# Reading a Nanobody Interface with an Lrp/AsnC Regulator

The target, a Weeksellaceae Lrp/AsnC family transcriptional regulator, or possibly one domain of it: MFVEIELDTDKIEFIDEIERTFSKVPQIQQCYYVTGEVDFVLVMVVNTMQEYELLTRQLFFSNTNIKRFKTFVNMHTVKNGLQIPIPGK

The starting binder, a nanobody: EVQLVESGGGLVQPGRSLTLSCAASGFTGEAFIEGWYRQAPGKQRELVAAITKYGTDYADSVKGRFTISRDNAKNSIYLQMNSLRPEDTALYYCARFDYNGDWLPRVWGQGTQVTVSS

Backbone model:
């Protein structure tokens, strides 16, 4: 599943704390600090929605700098790849 | 749209008990996560207890002394605080992640003061 997170702060110390915390969580398989209207985009893999709810309680609710989040459940994967295409080589 | 109103704070002696209440109004949906935070003077706001339909979670400093509960019929949560210590003195807030379209925004109450003093 994909999660979009918005913070109510841009202070680097809080962003660094979130980056450190999320990097230690096995269920967060990808974590991106992005530009635009949201601050983080996560790829999370969980076995049950109960596990997801527990993680949101421990990771999102506990951190007062998280203003809101949005959850997208992956229906099926069309393409998955992170390789940068190398032109002309 | 959703308003959260805390009550039940006050001045109590160490070792005594208090029950805090938080009533939600203006919204008819189900909260995703609800809980209690506190902020002592000069400190950051910290999570005290959280509740969802799958369980509860507590800060280590309050485990065994505080109990969070929910009454769905009254759209309210409660915090039973036993064996209160001076360190528990703080402004106590209820909060929830509430459904609003596709987003789950955090909603805060106004706070209720708890003072534990001899």
């Amino acid at each position: 599943m994909f999660v979009e997170i918005e913070l109510d702060t841009d202070k680097i110390e809080f962003i660094d704390e979130i980056e450190r915390t999320f990097s230690k969580v096995p269920q967060i398989q990808q974590c991106y600090y992005v530009t635009g209207e949201v601050d983080f985009v996560l790829v999370m893999v969980v076995n049950t929605m109960q596990e997801y709810e527990l993680l949101t309680r421990q990771l999102f609710f506990s951190n007062t700098n998280i203003k809101r989040f949005k959850t997208f459940v992956n229906m099926h994967t069309v393409k998955n790849g992170l390789q940068i295409p190398i032109p002309g080589k | 749209e959703v308003q959260l109103v805390e009550s039940g704070g006050g001045l109590v002696q160490p070792g005594r008990s208090l029950t805090l209440s938080c009533a939600a109004s203006g919204f008819t949906g189900e909260a995703f996560i609800e809980g209690w935070y506190r902020q002592a003077p000069g400190k950051q706001r910290e999570l005290v207890a959280a509740i969802t339909k799958y369980g509860t979670d507590y800060a280590d400093s309050v485990k065994g002394r505080f109990t969070i509960s929910r009454d769905n019929a009254k759209n309210s949560i409660y915090l039973q605080m036993n064996s209160l210590r001076p360190e528990d003195t703080a402004l106590y807030y209820c909060a929830r992640f509430d459904y609003n379209g596709d987003w789950l925004p955090r909603v805060w109450g106004q706070g209720t003061q708890v003072t534990v003093s001899s």

Numbering runs sequentially along each chain, without an antibody scheme. The target site spans a helical stretch from Gln50 to Ser62, a short loop, and a strand from Lys67 to Lys70. All structures and outcomes here are computed: a predicted interface is scored, and nothing is assayed.

## The helix and the adjoining strand

Problem 1. What does F97L do in the binder's CDR3?

Solution. It underperforms the start in silico by a wide margin. Phe97 rests against target Phe60, Phe61 and Phe69, whereas the leucine variant has no reliable pose. Leucine is probably too small for this aromatic cluster.

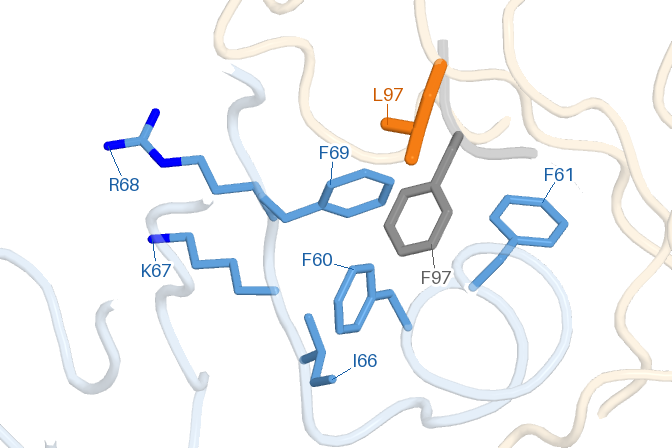
F97L near target Phe60, Phe61 and Phe69, with the old side chain gray, the new orange and target residues blue. Throughout, dashed lines are the polar contacts of just the one model drawn; the discussion ignores those that don't recur across predictions.

Problem 2. How do Y54H in CDR2 and L104W and R106M in CDR3 fare together?

Solution. They are inferior by the score, and the binder's placement becomes uncertain. Originally, Tyr54 touches target Gln50 and Glu53, Leu104 pairs backbones with target Phe69, and Arg106 hydrogen-bonds to the target backbone at Phe60, Phe61, Asn63 and Ile66. Methionine cannot donate those bonds, though any of the substitutions could contribute.

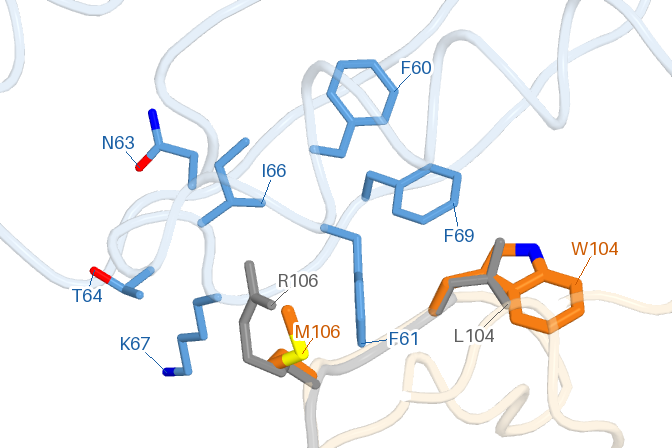
R106M and L104W beside target Phe61, Asn63, Ile66 and Phe69.

Problem 3. What follows from I33N in CDR1?

Solution. The variant is far inferior by the score. Ile33 lies against target Thr56, Arg57 and Phe61; with asparagine, no dependable complex emerges. A polar amide likely suits this partly greasy surface poorly.

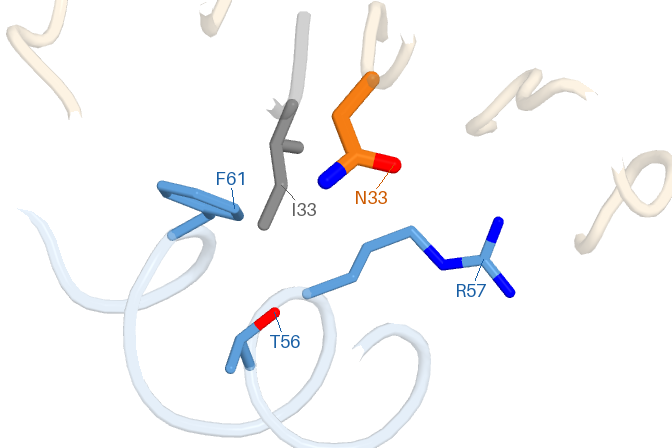
I33N facing target Thr56, Arg57 and Phe61.

Problem 4. What about Y54T, F97M and R106M?

Solution. This set underperforms heavily in silico and cannot be placed with confidence. It removes the ring near target Glu53, the ring among the target phenylalanines, and the arginine that bonds to the target backbone. Their separate costs are unknown.

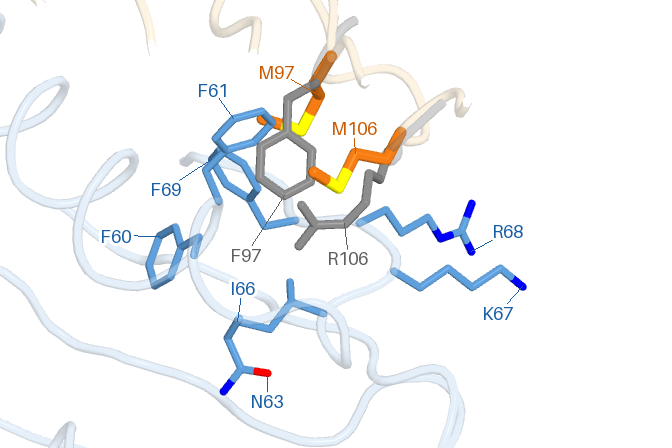
R106M and F97M laid onto the earlier pose, near target Phe60, Phe61 and Phe69.

## CDR2 and the surroundings of target Phe61

Problem 5. Does T56Q in the binder's CDR2 matter?

Solution. The score hardly moves, so the substitution is not kept. Either side chain only grazes target Arg57. Binder Thr52 gains packing against that arginine while Ala50, Gly55 and Asp57 lose their contacts with it.

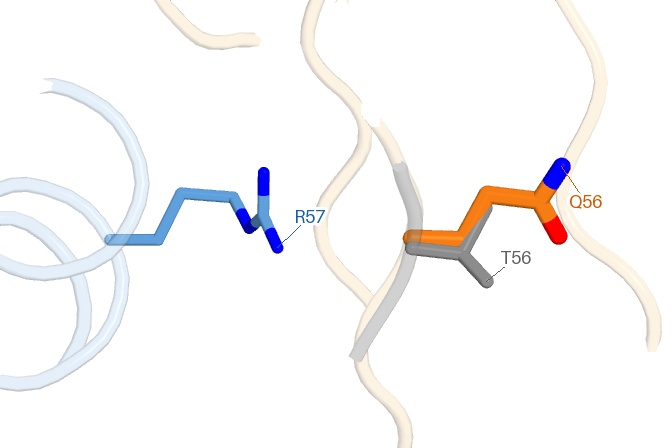
T56Q next to target Arg57.

Problem 6. What happens with K53R, G55Y and W103R?

Solution. The result is greatly inferior by the score, with no trustworthy pose. Beforehand, Lys53 skims target Glu53, the Gly55 backbone bonds to target Arg57, and Trp103 covers target Val38, Arg68, Phe69 and Lys70. Arg103 might be repelled by that basic patch, or Tyr55 might crowd CDR2.

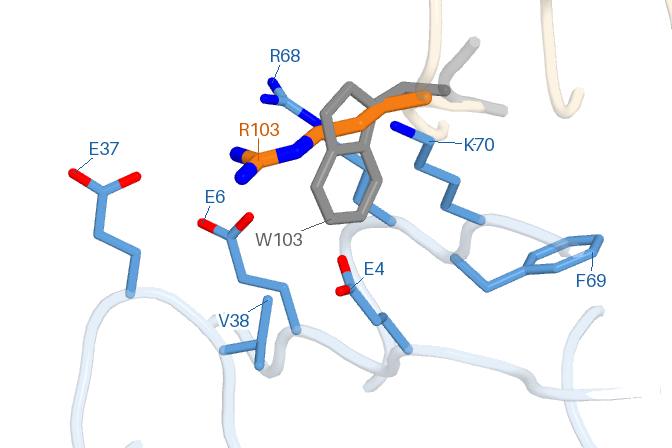
W103R among target Val38, Arg68, Phe69 and Lys70.

Problem 7. How does Y54L perform with A95Y and R96Y in CDR3?

Solution. The trio underperforms severely in silico, and its new contacts are uncertain. Tyr54 originally meets the target helix, while Ala95 sits against target Phe61 and Arg96 brushes it. Two tyrosines may overfill this region.

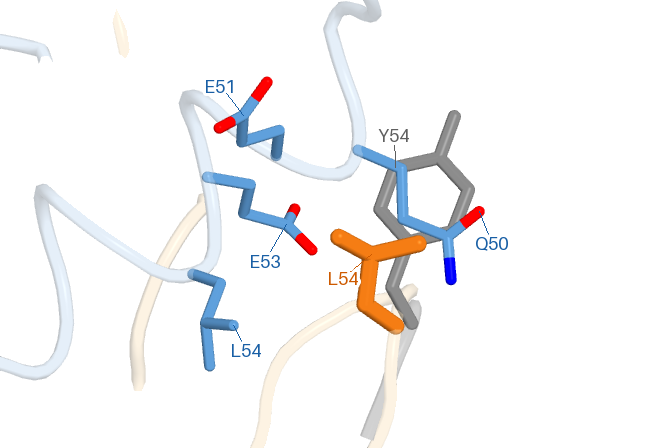
Y54L laid onto the earlier pose, near target Gln50, Glu53 and Leu54.

Problem 8. And if G35K in CDR1 accompanies T56Q?

Solution. The pair is inferior by the score and lacks a credible pose. Since T56Q alone is neutral, suspicion falls on G35K. Gly35 lies just within reach of target Phe61, where a long, charged lysine may not fit.

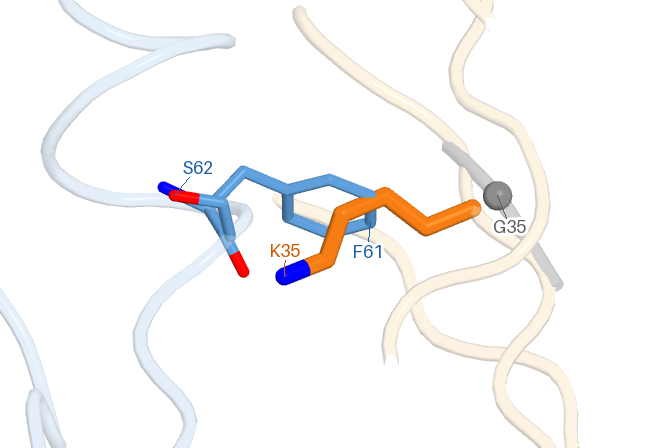
G35K laid onto the earlier pose, beside target Phe61 and Ser62.

## CDR3 along the strand

Problem 9. What is the effect of W103E with R106K?

Solution. The variant ties with the start in silico and is set aside. Glu103 exchanges tryptophan's broad coverage for a salt bridge to target Arg68, still touching Lys70. Lys106 retains side-chain bonds to the target backbone at Asn63 and Ile66, but not Phe60 or Phe61. Gains elsewhere, including a bridge from binder Asp102 to target Lys70, may compensate.

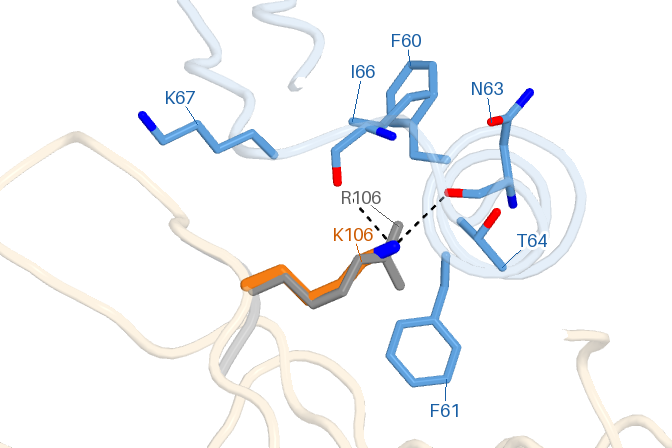
R106K near target Phe60, Phe61, Asn63 and Ile66.

Problem 10. What does D102Q change?

Solution. It comes out about level by the score, leaving the start as the best design so far. Both side chains lean on target Lys70, suggesting that this contact does not need a negative charge.

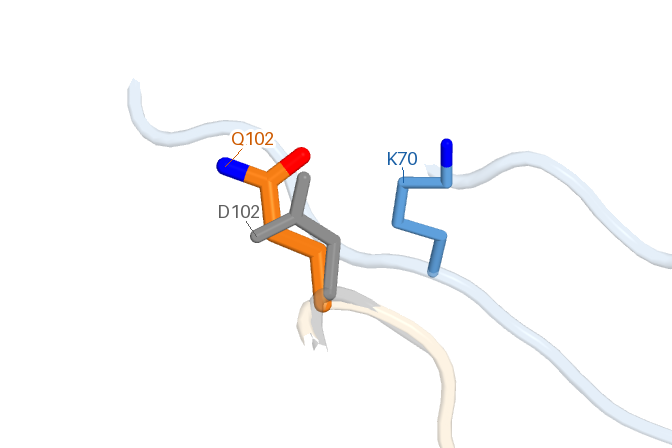
D102Q beside target Lys70.

## The two flanks: target Glu53 and Arg68

Problem 11. Where do Y54V, D57G and P105A lead?

Solution. Together they outperform the start in silico and are carried forward. Val54 touches target Gln50 and Glu53 more lightly than tyrosine, and Gly57 nearly loses contact with target Arg57. Ala105, like proline, only grazes target Lys67 and Arg68. Hydrogen bonding to target Arg57 passes from binder Thr52 and Gly55 to the binder's Thr56 backbone. These contacts do not readily explain the gain.

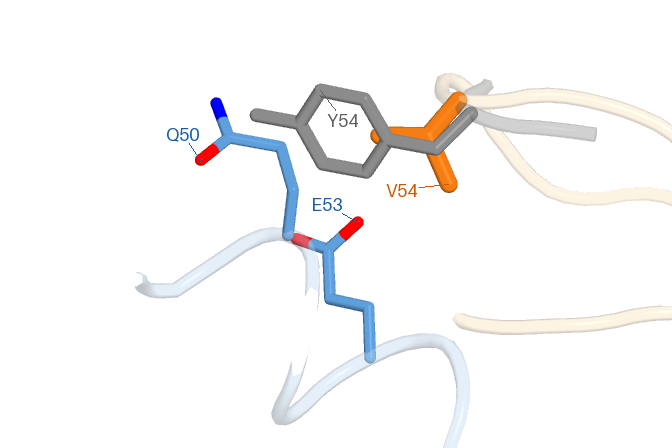
Y54V facing target Gln50 and Glu53.

Problem 12. How does A105E in CDR3 compare?

Solution. It is superior by the score and joins the best design so far. Where alanine scarcely reaches the target strand, glutamate lies along Arg68 and forms a salt bridge with it. With no other substitution involved, this pairing is the likely cause.

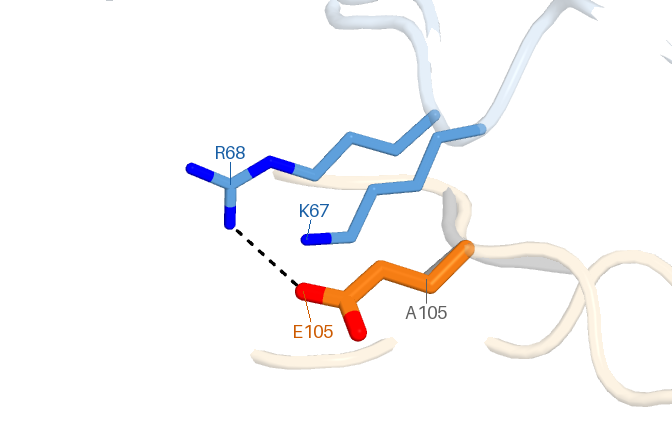
A105E beside target Lys67 and Arg68.

Problem 13. What comes of G57S, F97L and E105D?

Solution. In silico, they underperform the best design so far. Ser57 gains contact with target Arg57 and Asp105 preserves the bridge to target Arg68, but Leu97 misses target Phe60, and several helix contacts disappear elsewhere. Given its result alone, F97L is the leading suspect.

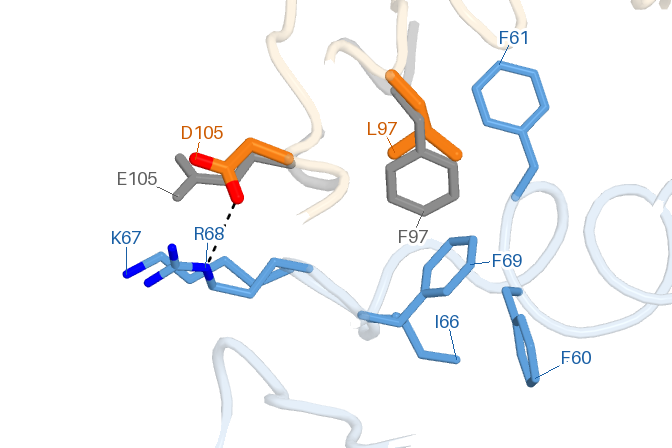
F97L and E105D with target Phe60, Phe61, Arg68 and Phe69.

Problem 14. What does W103E do by itself in the current design?

Solution. It is inferior by the score. Glu103 bridges to target Arg68 and touches Lys70, but gives up tryptophan's contacts with target Glu4, Val38 and Phe69. Unlike in trial 9, binder Glu105 already pairs with that arginine, so another acid may add too little to repay the lost packing.

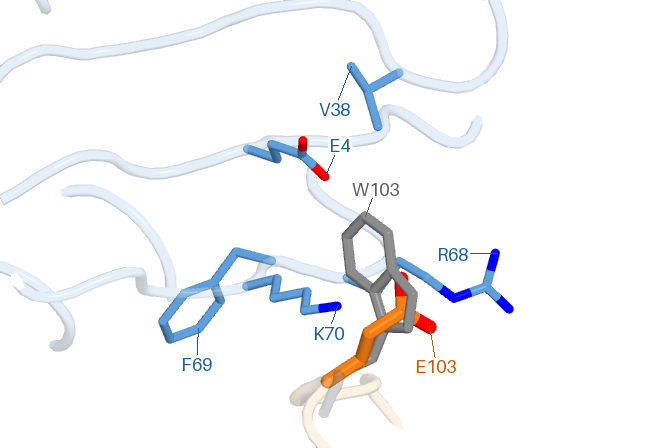
W103E among target Glu4, Val38, Arg68, Phe69 and Lys70.

Problem 15. How about I33L in CDR1 with T52G in CDR2?

Solution. This pair outperforms the best design so far in silico, and both substitutions stay. Leu33 keeps target Arg57 and Phe61 and adds Glu53. Gly52 largely gives up threonine's contact with that glutamate, which now hydrogen-bonds to the backbone of binder Lys53 and Val54. Val54 also reaches target Leu54. Glycine may let the loop settle closer, but neither substitution is tested alone.

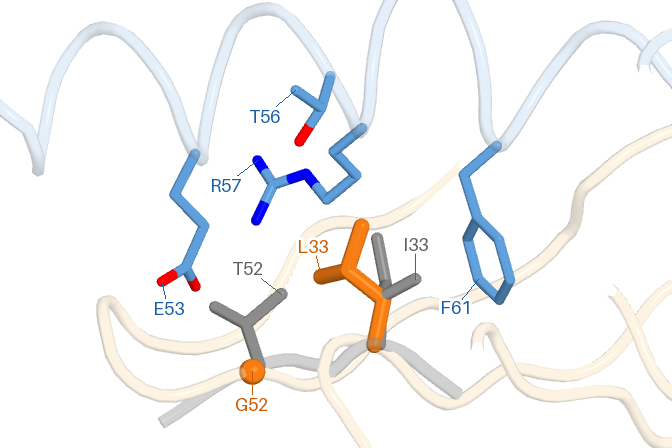
I33L and T52G against target Glu53, Thr56, Arg57 and Phe61.

Problem 16. What results from V54Y with R106Q?

Solution. By the score, the variant is far inferior. Tyr54 keeps its backbone bond to target Glu53 and trades target Leu54 for Met49. Gln106 still touches target Phe61 and pairs backbones with Lys67, but loses arginine's side-chain hydrogen bonds. That loss is a plausible cause, although tyrosine may share the blame.

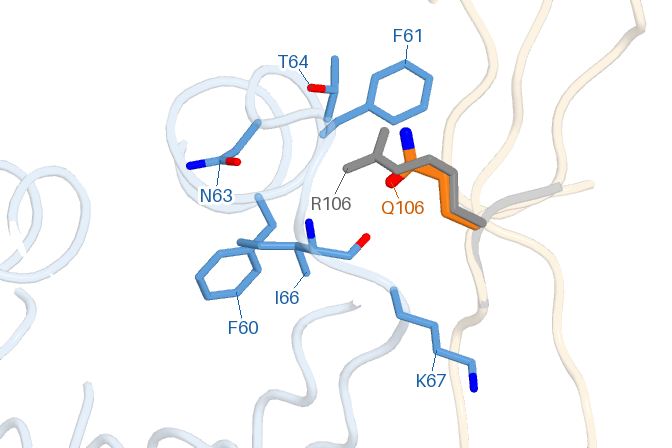
R106Q near target Phe60, Phe61, Asn63 and Ile66.

## The whole interface

The best design overall comes from trial 15 and is far superior to the start by the score. It carries I33L, T52G, Y54V, D57G and P105E, the last by way of alanine.

Its sequence: EVQLVESGGGLVQPGRSLTLSCAASGFTGEAFLEGWYRQAPGKQRELVAAIGKVGTGYADSVKGRFTISRDNAKNSIYLQMNSLRPEDTALYYCARFDYNGDWLERVWGQGTQVTVSS

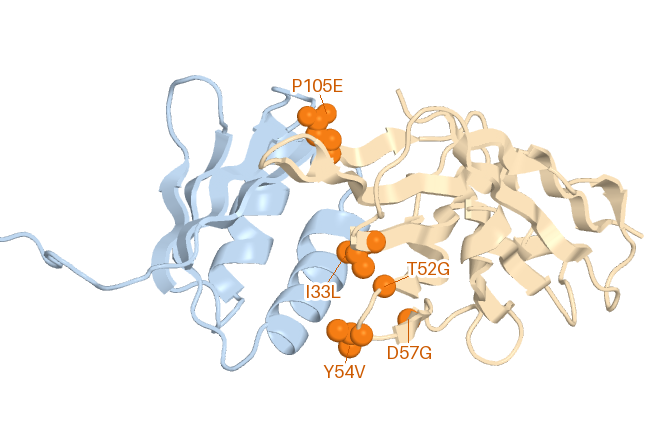
The final complex, with the target pale blue, the binder pale orange and side chains that differ from the start as orange spheres.

The predictions favor a hydrophobic center around target Phe61. Binder position 97 does best as phenylalanine, and position 33 as a branched nonpolar residue such as leucine or isoleucine. Framework Tyr37 and Leu47 also contact this center, though neither is varied.

Along the target strand, the predictions favor tryptophan at binder position 103 for broad packing, backbone pairing through Leu104, and glutamate at 105 opposite target Arg68. Binder position 106 appears to need a long, positive hydrogen-bond donor: arginine, with lysine tolerated in one combination. Against the helix, the favored CDR2 has compact residues at 52, 54 and 57 and offers its backbone to target Glu53, although these substitutions are only seen in groups. Binder positions 56 and 102 accept glutamine with little effect.

For predicted binding, the things to avoid are a polar residue at binder position 33, loss of the ring at 97, and glutamate at 103 once Glu105 is present. Combined substitutions also caution, less firmly, against an uncharged residue at 106 and bulky ones at 35 or 95.